Student: What is the starting design, and how does it sit on its target?

The target, a bacterial ABC-type quaternary amine transporter or one domain of it: MVDLRIEGVFIRLGEFDLRDISLTIEAGEYFCILGPTGAGKSVLIECIAGLLRPDRGRIFLGDQDVTPLTPEQRNIGYVPQDYALFPHMSVRRNIGFGLRVRRLPQKEIDKRVGQLAELLHIEPILEREPLHLSGGEKQRVALARALAVQPPVLLLDEPLAAVDEQTRDRLCADLRDIQRRAGVTVIHISHNFEETLAVADRIGVMNAGRMVQVGTRRQIFSAPATRFVAQFTRSENILPLAGSPRLLPDGRVRLPLDTGDEILAAPSEPLPNTPALAVVRPEAVRITPQNGEGTPKGLIPATLTRITERGHLLRLEARTDAGTSFVSLELRRDALLAGFQVGDRVHLHVPPEDVHLIPSEKDTGG

The starting design, a 78-residue minibinder: MSEEEEYELDKEILEDFKILVRAIIKKIKENGSDEEYKKGQTRRLMTHFMDVYSAYKNPNHPLLEDLKDLVEELKKEI

Computed backbone of the complex, before any changes:
């Protein structure tokens, strides 16, 4: 296994550019590139694979500068979104194709295919043809085929796009286990944030031809660097500040919102010089029915304005008396027990430890 | 492996690859007119195609014209 280094890659393709992409993916890392359609994810993976030549910059696999090399010289395992299995070949023959092209002895091919079939738990289907495989089975066969030639790096292009929700979680766990057991460096392209949370060691968020943020799953989830990352990852409470935060005697920070409401944050190091946005994930916002008179200290009175079903969750939207809109995600079971209805008076709780601050800046990457 | 056996293996590899290319072209046509999708799939096919091409290191290899014809077939379909 080797690391992958991308150093200052630029490319202009008509209306689209990659703009100074620099990134290091560690050997044996499962790295996800996340972003919307048109962010440049496909252009970047094509540059890594050698299908496009960058206008500037370099790409290294370990110590080797692969920038001038053709795709076949890079020895990258590539799994396209549609898997591209040979429809007339058995699973066994599909997996062994690259070895046959490289003229390995049949005994060696049989040995390697058998080892991969065991690794990927596909022994029972070795004699089947692709037409009769489930989406998950096709994925495992495509992975086995790509791994057969022992690539130092594996590129997965939207590997779970055609897989239903019920199967996706199992396949995410399978992909992670396979990567660990094979000891391969993985680059996984996705537009689905929840998927990347399930498999990634680190996530790079792309937009408009730039790498906007690179971080651990926790950093991307809890500490989005820009408004764009917060929006894309559904950190839905993005609250403009009216002025500078004020430090309180108990060590907490008071945040004046542009509506006139105030929320509290825990101190973070370092505080931005000019914080412009407070960001709170909807999972952190708590809504309780208004019981009795008055407003308890630290709570904000509000009215429920919308309730939307989101699978096992309900998305609750509430508007404060000052006009601030907040979003909460509650378990369906808990929300049903509370009996929430649109128009209900409620109290909002925004835990100070769950408030993240984004500094004032132009949104150039997002 | 004799020269005849190598030729037959190369012929089988080329035929297998032709079947894959035609299957992918059919799928591209069935998934509409998204030009970016077509370009992406064509580029991905070229990675596999170059693996096959590198097996024919001899510039006078008897199957090189068949390989060139496959490239032209692919270009016509996109």
């Amino acid at each position: 296994m080797v690391d992958l280094r991308i150093e200052g890659v630029f490319i202009r393709l008509g209306e689209f550019d990659l703009r100074d992409i620099s990134l290091t993916i560690e050997a044996g890392e499962y790295f996800c590139i996340l972003g919307p359609t048109g962010a440049g994810k496909s252009v970047l993976i094509e540059c890594i694979a050698g299908l496009l030549r960058p206008d500037r910059g370099r790409i290294f696999l370990g110590d080797q500068d692969v920038t001038p090399l053709t795709p076949e010289q890079r020895n990258i395992g590539y799994v396209p979104q549609d898997y591209a299995l040979f429809p007339h070949m058995s699973v066994r023959r599909n997996i062994g194709f690259g070895l046959r092209v490289r003229r390995l002895p049949q005994k060696e091919i049989d040995k390697r295919v058998g080892q991969l079939a065991e690794l990927l738990h596909i022994e029972p289907i070795l004699e089947r043809e692709p037409l009769h495989l489930s989406g998950g089975e096709k994925q495992r066969v495509a992975l086995a085929r790509a791994l057969a030639v022992q690539p130092p790096v594996l590129l997965l292009d939207e590997p779970l796009a055609a897989v239903d929700e019920q199967t996706r979680d199992r396949l995410c766990a399978d992909l992670r286990d396979i990567q660990r057991r094979a000891g391969v460096t993985v680059i996984h392209i996705s537009h689905n944030f929840e998927e990347t949370l399930a498999v990634a060691d680190r996530i790079g968020v792309m937009n408009a031809g730039r790498m906007v943020q690179v971080g651990t799953r926790r950093q991307i989830f809890s500490a989005p660097a820009t408004r764009f990352v917060a929006q894309f990852t559904r950190s839905e409470n993005i609250l403009p500040l009216a002025g500078s935060p004020r430090l309180l005697p108990d060590g907490r920070v008071r945040l004046p919102l542009d509506t006139g409401d105030e929320i509290l944050a825990a101190p973070s190091e370092p505080l931005p010089n000019t914080p412009a946005l407070a960001v709170v994930r909807p999972e952190a916002v708590r809504i309780t029915p208004q019981n009795g008179e008055g407003t308890p200290k630290g709570l904000i009175p509000a009215t429920l304005t919308r309730i939307t079903e989101r699978g096992h969750l309900l998305r609750l939207e509430a508007r404060t008396d000052a006009g601030t809109s907040f979003v909460s995600l509650e378990l369906r079971r808990d929300a049903l027990l509370a009996g929430f209805q649109v128009g209900d008076r409620v109290h909002l709780h925004v835990p100070p430890e769950d408030v993240h601050l984004i500094p004032s800046e132009k949104d150039t990457g997002g | 492996m004799s020269e005849e056996e190598e030729y037959e293996l190369d012929k089988e590899i080329l035929e297998d690859f032709k079947i894959l290319v035609r299957a992918i072209i059919k799928k591209i046509k069935e998934n509409g007119s998204d030009e970016e999708y077509k370009k992406g799939q064509t580029r991905r096919l070229m990675t596999h195609f170059m693996d096959v091409y590198s097996a024919y290191k001899n510039p006078n290899h008897p199957l090189l014209e068949d390989l060139k014809d496959l490239v032209e077939e692919l270009k016509k379909e996109i």

Tutor: All structures and binding changes here are computed, not measured, and come from a prediction model's rating of each interface. The binder's first helix lays Ile13 against target Phe97, Arg100 and Val101, and Leu20 against Ala84 and Phe86. Its Asp10 pairs with target Arg103, and its Asp16 with Arg93 and Arg100. From the second helix, Arg43, Arg44 and Asp51 form salt bridges to target Glu46, Asp157 and Arg102, respectively.

Student: What happens with Asp10→Asn/Asp16→Val/Phe17→Tyr?

Tutor: Predicted affinity is far lower, and the binder cannot be placed reliably. Both aspartates lose the charge that pairs with target arginines, and Val16 cannot keep the hydrogen bond to target His88. These are plausible causes, though the mutations cannot be separated.

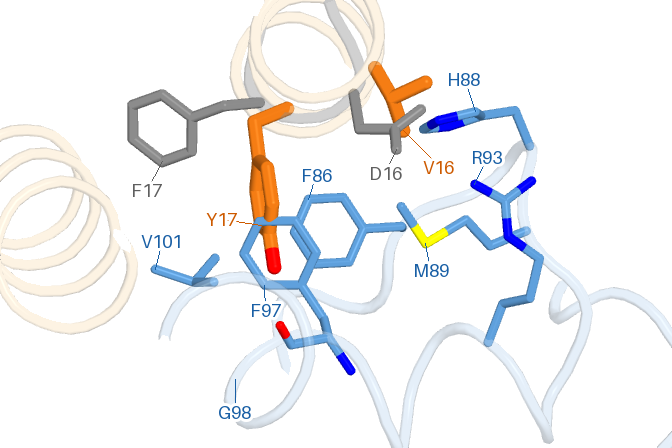
Asp16→Val/Phe17→Tyr, overlaid on the earlier pose near target Phe86, His88 and Arg93, with old side chains gray, new ones orange and target residues blue. Each close-up shows one of several predicted models, with close polar atoms joined by dashes; only those that persist from model to model count as bonds in the text.

Student: And Glu12→Asp/Arg44→Val/Tyr56→Phe?

Tutor: Predicted affinity increases, making this the working design. Val44 gives up arginine's salt bridge to target Asp157 and hydrogen bond to Tyr78, but nestles against Tyr78, Pro80 and Ala84, while binder Arg43 takes over Asp157. A compact nonpolar group may suit that patch. Positions 12 and 56 have little or no target contact, but could still contribute.

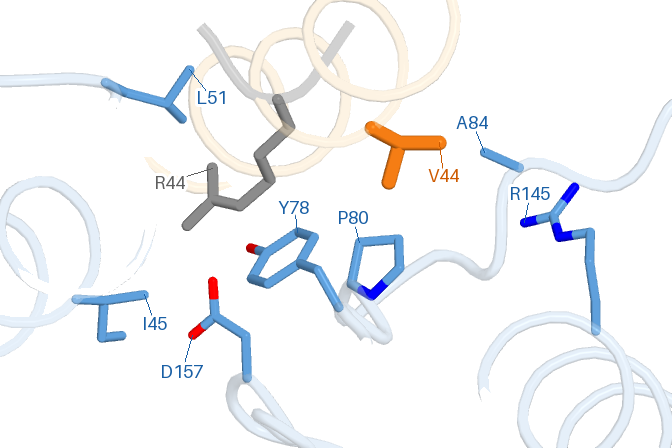
Arg44→Val beside target Tyr78, Pro80, Ala84 and Asp157.

Student: What about Ile13→Leu?

Tutor: Computed binding goes down. Leucine still meets target Phe97 and Val101 but loses Arg100. It is the same size as isoleucine, so its different branching probably fits less well.

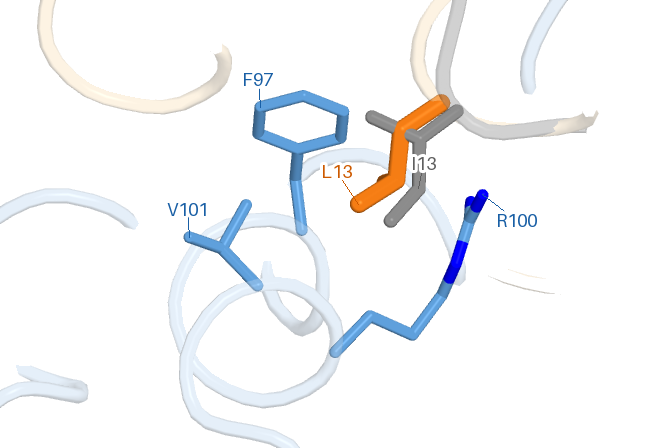
Ile13→Leu beside target Phe97, Arg100 and Val101.

Student: How does Asp10→Asn/Ile19→Val/Leu20→Tyr/Arg43→Trp fare?

Tutor: It brings a large predicted loss, with no dependable pose. Tryptophan cannot replace Arg43's salt bridges to target Glu46 and Asp157, and Asn10 lacks the charge for Arg103. The side chains facing target His88 and Phe86 change too, so the blame is unresolved.

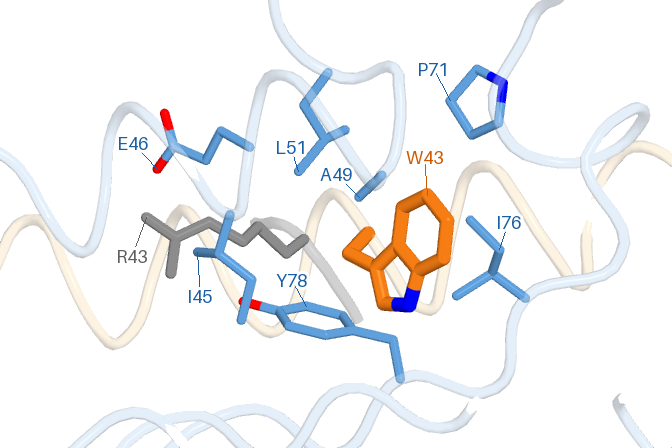
Arg43→Trp near target Glu46, Leu51 and Tyr78.

Student: What does His48→Phe do?

Tutor: Predicted affinity is much higher, and this becomes the working design. Histidine rests against target Phe86, whereas phenylalanine also reaches Phe97 and Arg145. A nonpolar ring likely suits these aromatic neighbours better. Elsewhere, binder Lys27 gains a salt bridge to target Asp82.

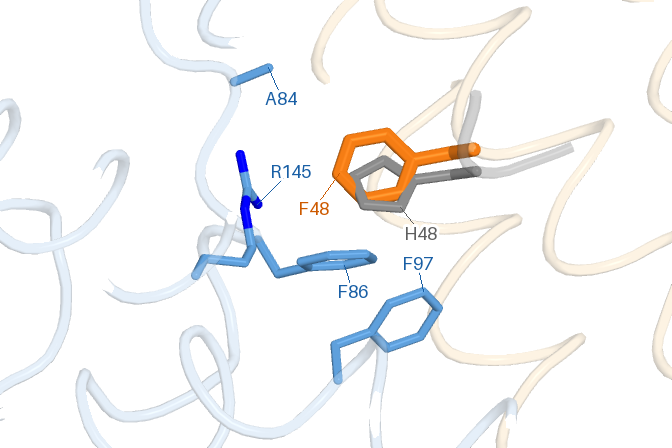
His48→Phe among target Ala84, Phe86, Phe97 and Arg145.

Student: And Glu6→Lys/Leu20→Phe/Tyr37→Glu/Phe48→His?

Tutor: That is inferior by the score. Restoring histidine undoes the previous gain's mutation and loses target Phe97. Lys6 puts a positive charge near target Arg103, and Glu37 replaces a hydrogen bond to Asp82 with a like charge. Any of these could outweigh Phe20's added contact with target Ala84.

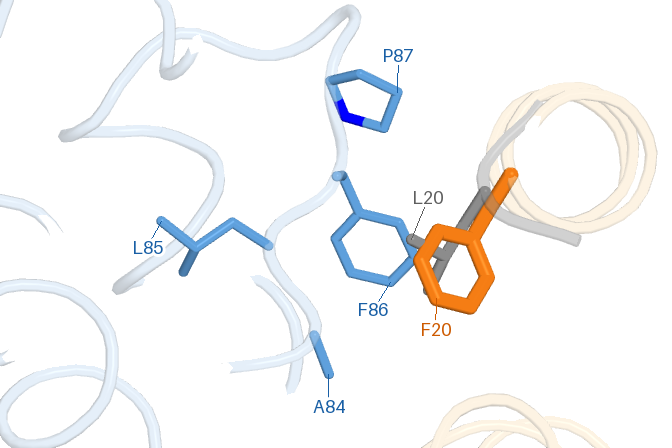
Leu20→Phe near target Ala84, Phe86 and Pro87.

Student: What comes of Asp10→Glu?

Tutor: Predicted affinity is essentially unchanged, so the working design stays. Glutamate keeps the salt bridge to target Arg103, suggesting that either acid serves. Binder Glu6 also pairs with Arg103 and Val52 meets target Phe97, while Phe48 slips off target Phe86.

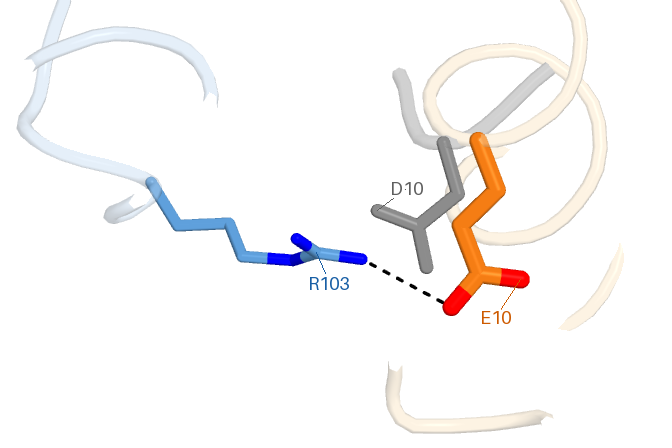
Asp10→Glu beside target Arg103.

Student: And Ile13→Val?

Tutor: Computed binding goes down sharply. Valine touches the same target residues, Phe97, Arg100 and Val101, so the contacts do not explain it. With one carbon fewer, it may fill the space less snugly.

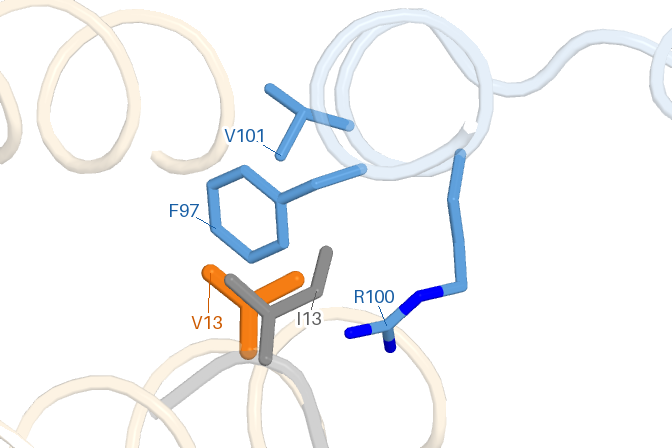
Ile13→Val beside target Phe97, Arg100 and Val101.

Student: How about Phe48→Tyr?

Tutor: Predicted affinity decreases. The ring still meets target Phe86 and Phe97, and tyrosine hydrogen-bonds to Arg145. That bond may not repay the cost of burying a hydroxyl; as with histidine, a more polar ring seems less welcome.

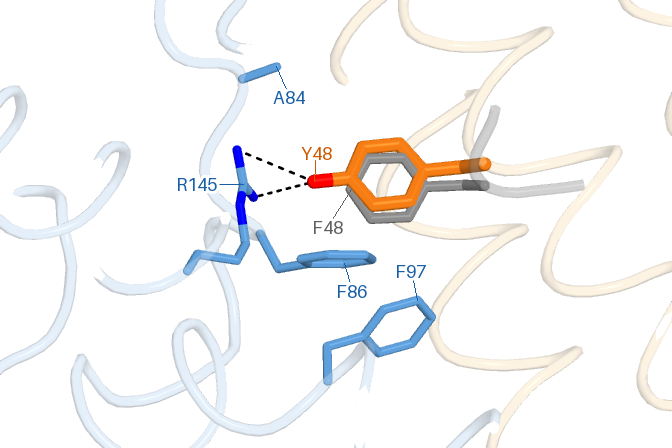
Phe48→Tyr among target Phe86, Phe97 and Arg145.

Student: What happens with Val44→Arg/Phe48→Tyr/Asp51→Asn/Val52→Met?

Tutor: The predicted loss is large, and the binder's placement is uncertain. Tyr48 is already unfavorable alone, Arg44 reverses part of an earlier gain, and Asn51 removes the charge that pairs with target Arg102. Met52 adds bulk near target Phe97 and Val101. Their individual shares are unknown.

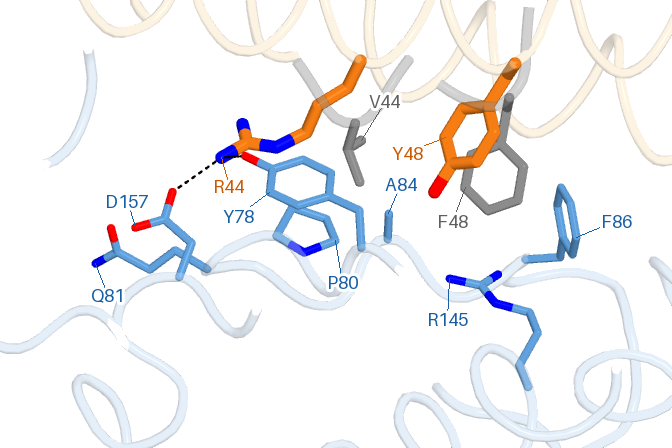
Phe48→Tyr/Val44→Arg near target Tyr78, Pro80, Phe86 and Arg145.

Student: And Asp10→Gln/Phe17→Pro/Asp51→Glu/Val52→Ala?

Tutor: This is far inferior by the score, with no trustworthy pose. Proline may break the first helix, and Gln10 has no charge to offer target Arg103. Glu51 keeps its charge and Ala52 trims a marginal contact, but this round cannot judge either separately.

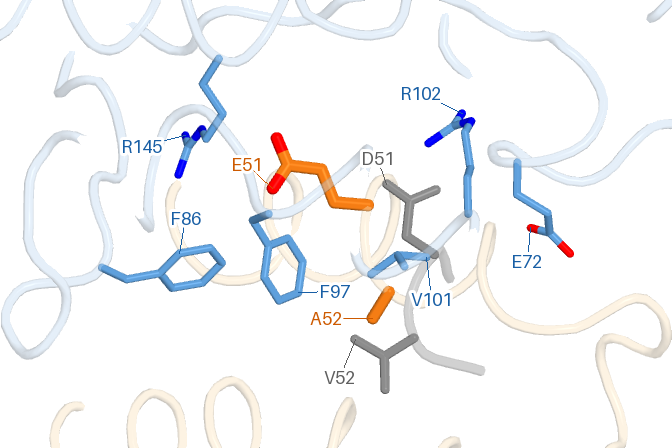
Asp51→Glu/Val52→Ala near target Phe97, Val101 and Arg102.

Student: What about Arg43→Lys/Ser54→Ala/Leu64→Arg?

Tutor: Predicted affinity decreases greatly. Lys43 keeps the salt bridges to target Glu46 and Asp157 but loses Leu51 and the hydrogen bond to Tyr78. Ala54 still touches target Glu72, while binder Lys27 and Tyr37 let go of target Asp82. Position 64 is away from the interface, where replacing leucine with a charged residue might disturb the binder's fold.

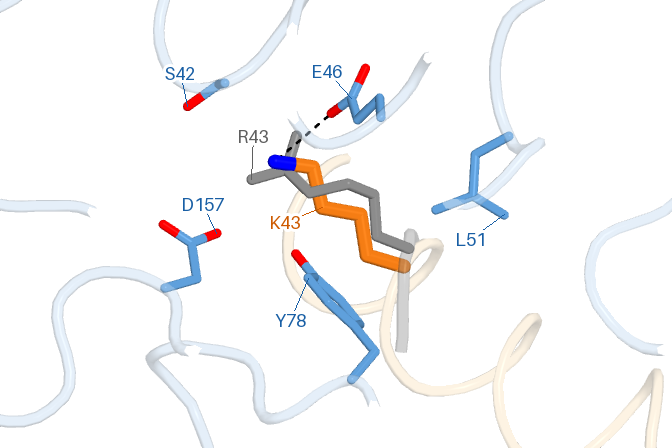
Arg43→Lys near target Glu46, Leu51, Tyr78 and Asp157.

Student: How does Ile19→Ser/Lys27→His/Glu36→Thr turn out?

Tutor: Computed binding goes far down, and no convincing pose emerges. Serine removes the nonpolar bulk lying against target Pro87 and His88, and mostly neutral histidine is a poor partner for Asp82. Both could matter; Glu36 only grazes target Ser42 in the working design.

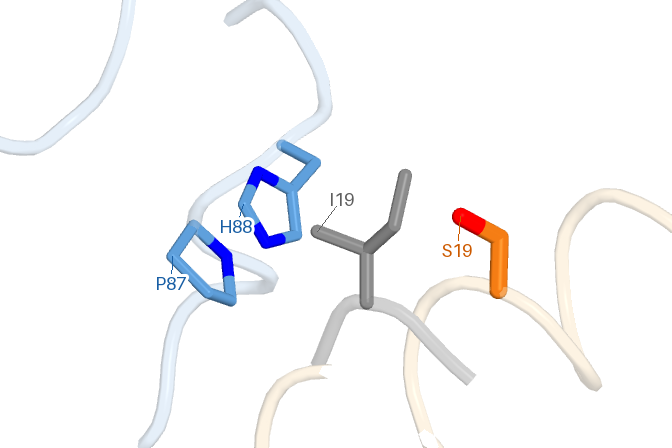
Ile19→Ser beside target Pro87 and His88.

Student: And Ser54→Val?

Tutor: Predicted affinity is lower. Both residues touch target Glu72, so the contacts offer no explanation. Valine's branched side chain may sit awkwardly in the helix.

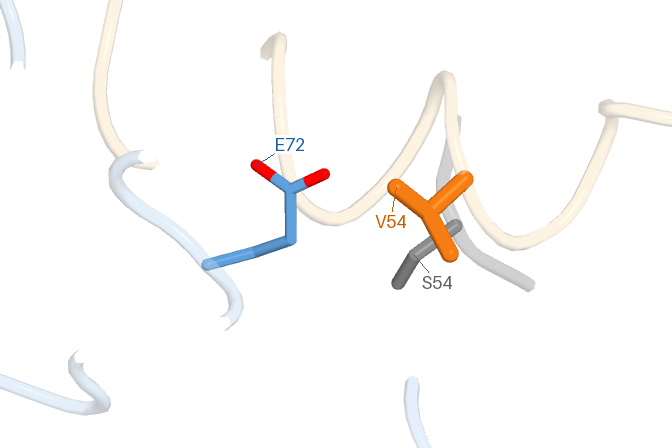
Ser54→Val beside target Glu72.

Student: What does Phe17→Met/Arg43→Lys/Ser54→Ala/Ala55→Gly do?

Tutor: It gives a predicted gain and becomes the working design. Where Phe17 only brushes target Phe86, flexible Met17 settles against Phe86 and Phe97. Binder Ile24 and Val44 also gain target Ala84 and Asp82, respectively. That may offset the losses: Lys43 retains only target Glu46, Ala54 and Gly55 make faint contact, and the salt bridges to target Arg93 and Asp82 disappear. No mutation is isolated, but Lys43 and Ala54 are tolerated here, which casts suspicion on Leu64→Arg in their earlier round.

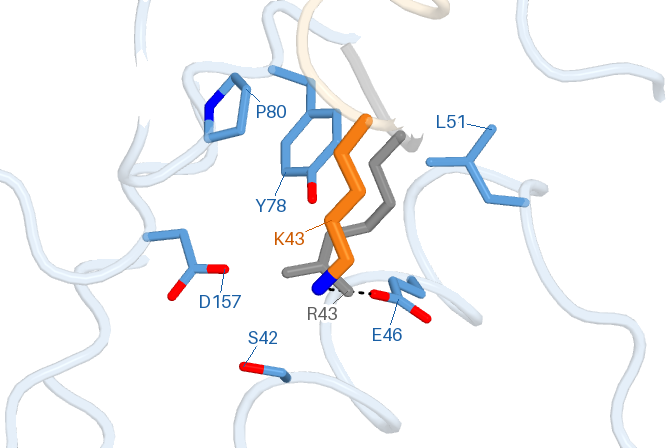
Arg43→Lys near target Glu46, Tyr78 and Asp157.

Student: Which design is best overall?

Tutor: This latest one, with a confidently modelled interface and much higher predicted affinity than the start. It carries Glu12→Asp/Phe17→Met/Arg43→Lys/Arg44→Val/His48→Phe/Ser54→Ala/Ala55→Gly/Tyr56→Phe.

Its sequence: MSEEEEYELDKDILEDMKILVRAIIKKIKENGSDEEYKKGQTKVLMTFFMDVYAGFKNPNHPLLEDLKDLVEELKKEI

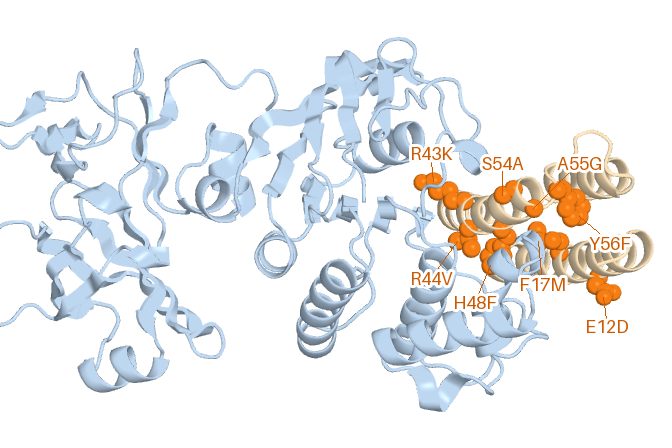
The whole final complex, with the target pale blue, the binder pale orange and side chains that differ from the start as orange spheres.

Student: So what does this target want from a binder?

Tutor: The predictions favor well-fitted nonpolar side chains around target Phe86 and Phe97. Single mutations support phenylalanine at binder position 48 and isoleucine at 13. Combined mutations suggest Met17, compact Val44 near target Pro80 and Ala84, and keeping Ile19 and Leu20.

Around that core, the favored designs keep acids at binder positions 10, 16 and 51, facing target Arg103, Arg100 and Arg102, and a positive residue at 43 facing Glu46. The predictions disfavor more polar rings at 48, leucine or valine at 13, and valine at 54. Less directly, they warn against neutralizing those charges, bringing like charges together, placing proline within a helix, or putting a charge at 64.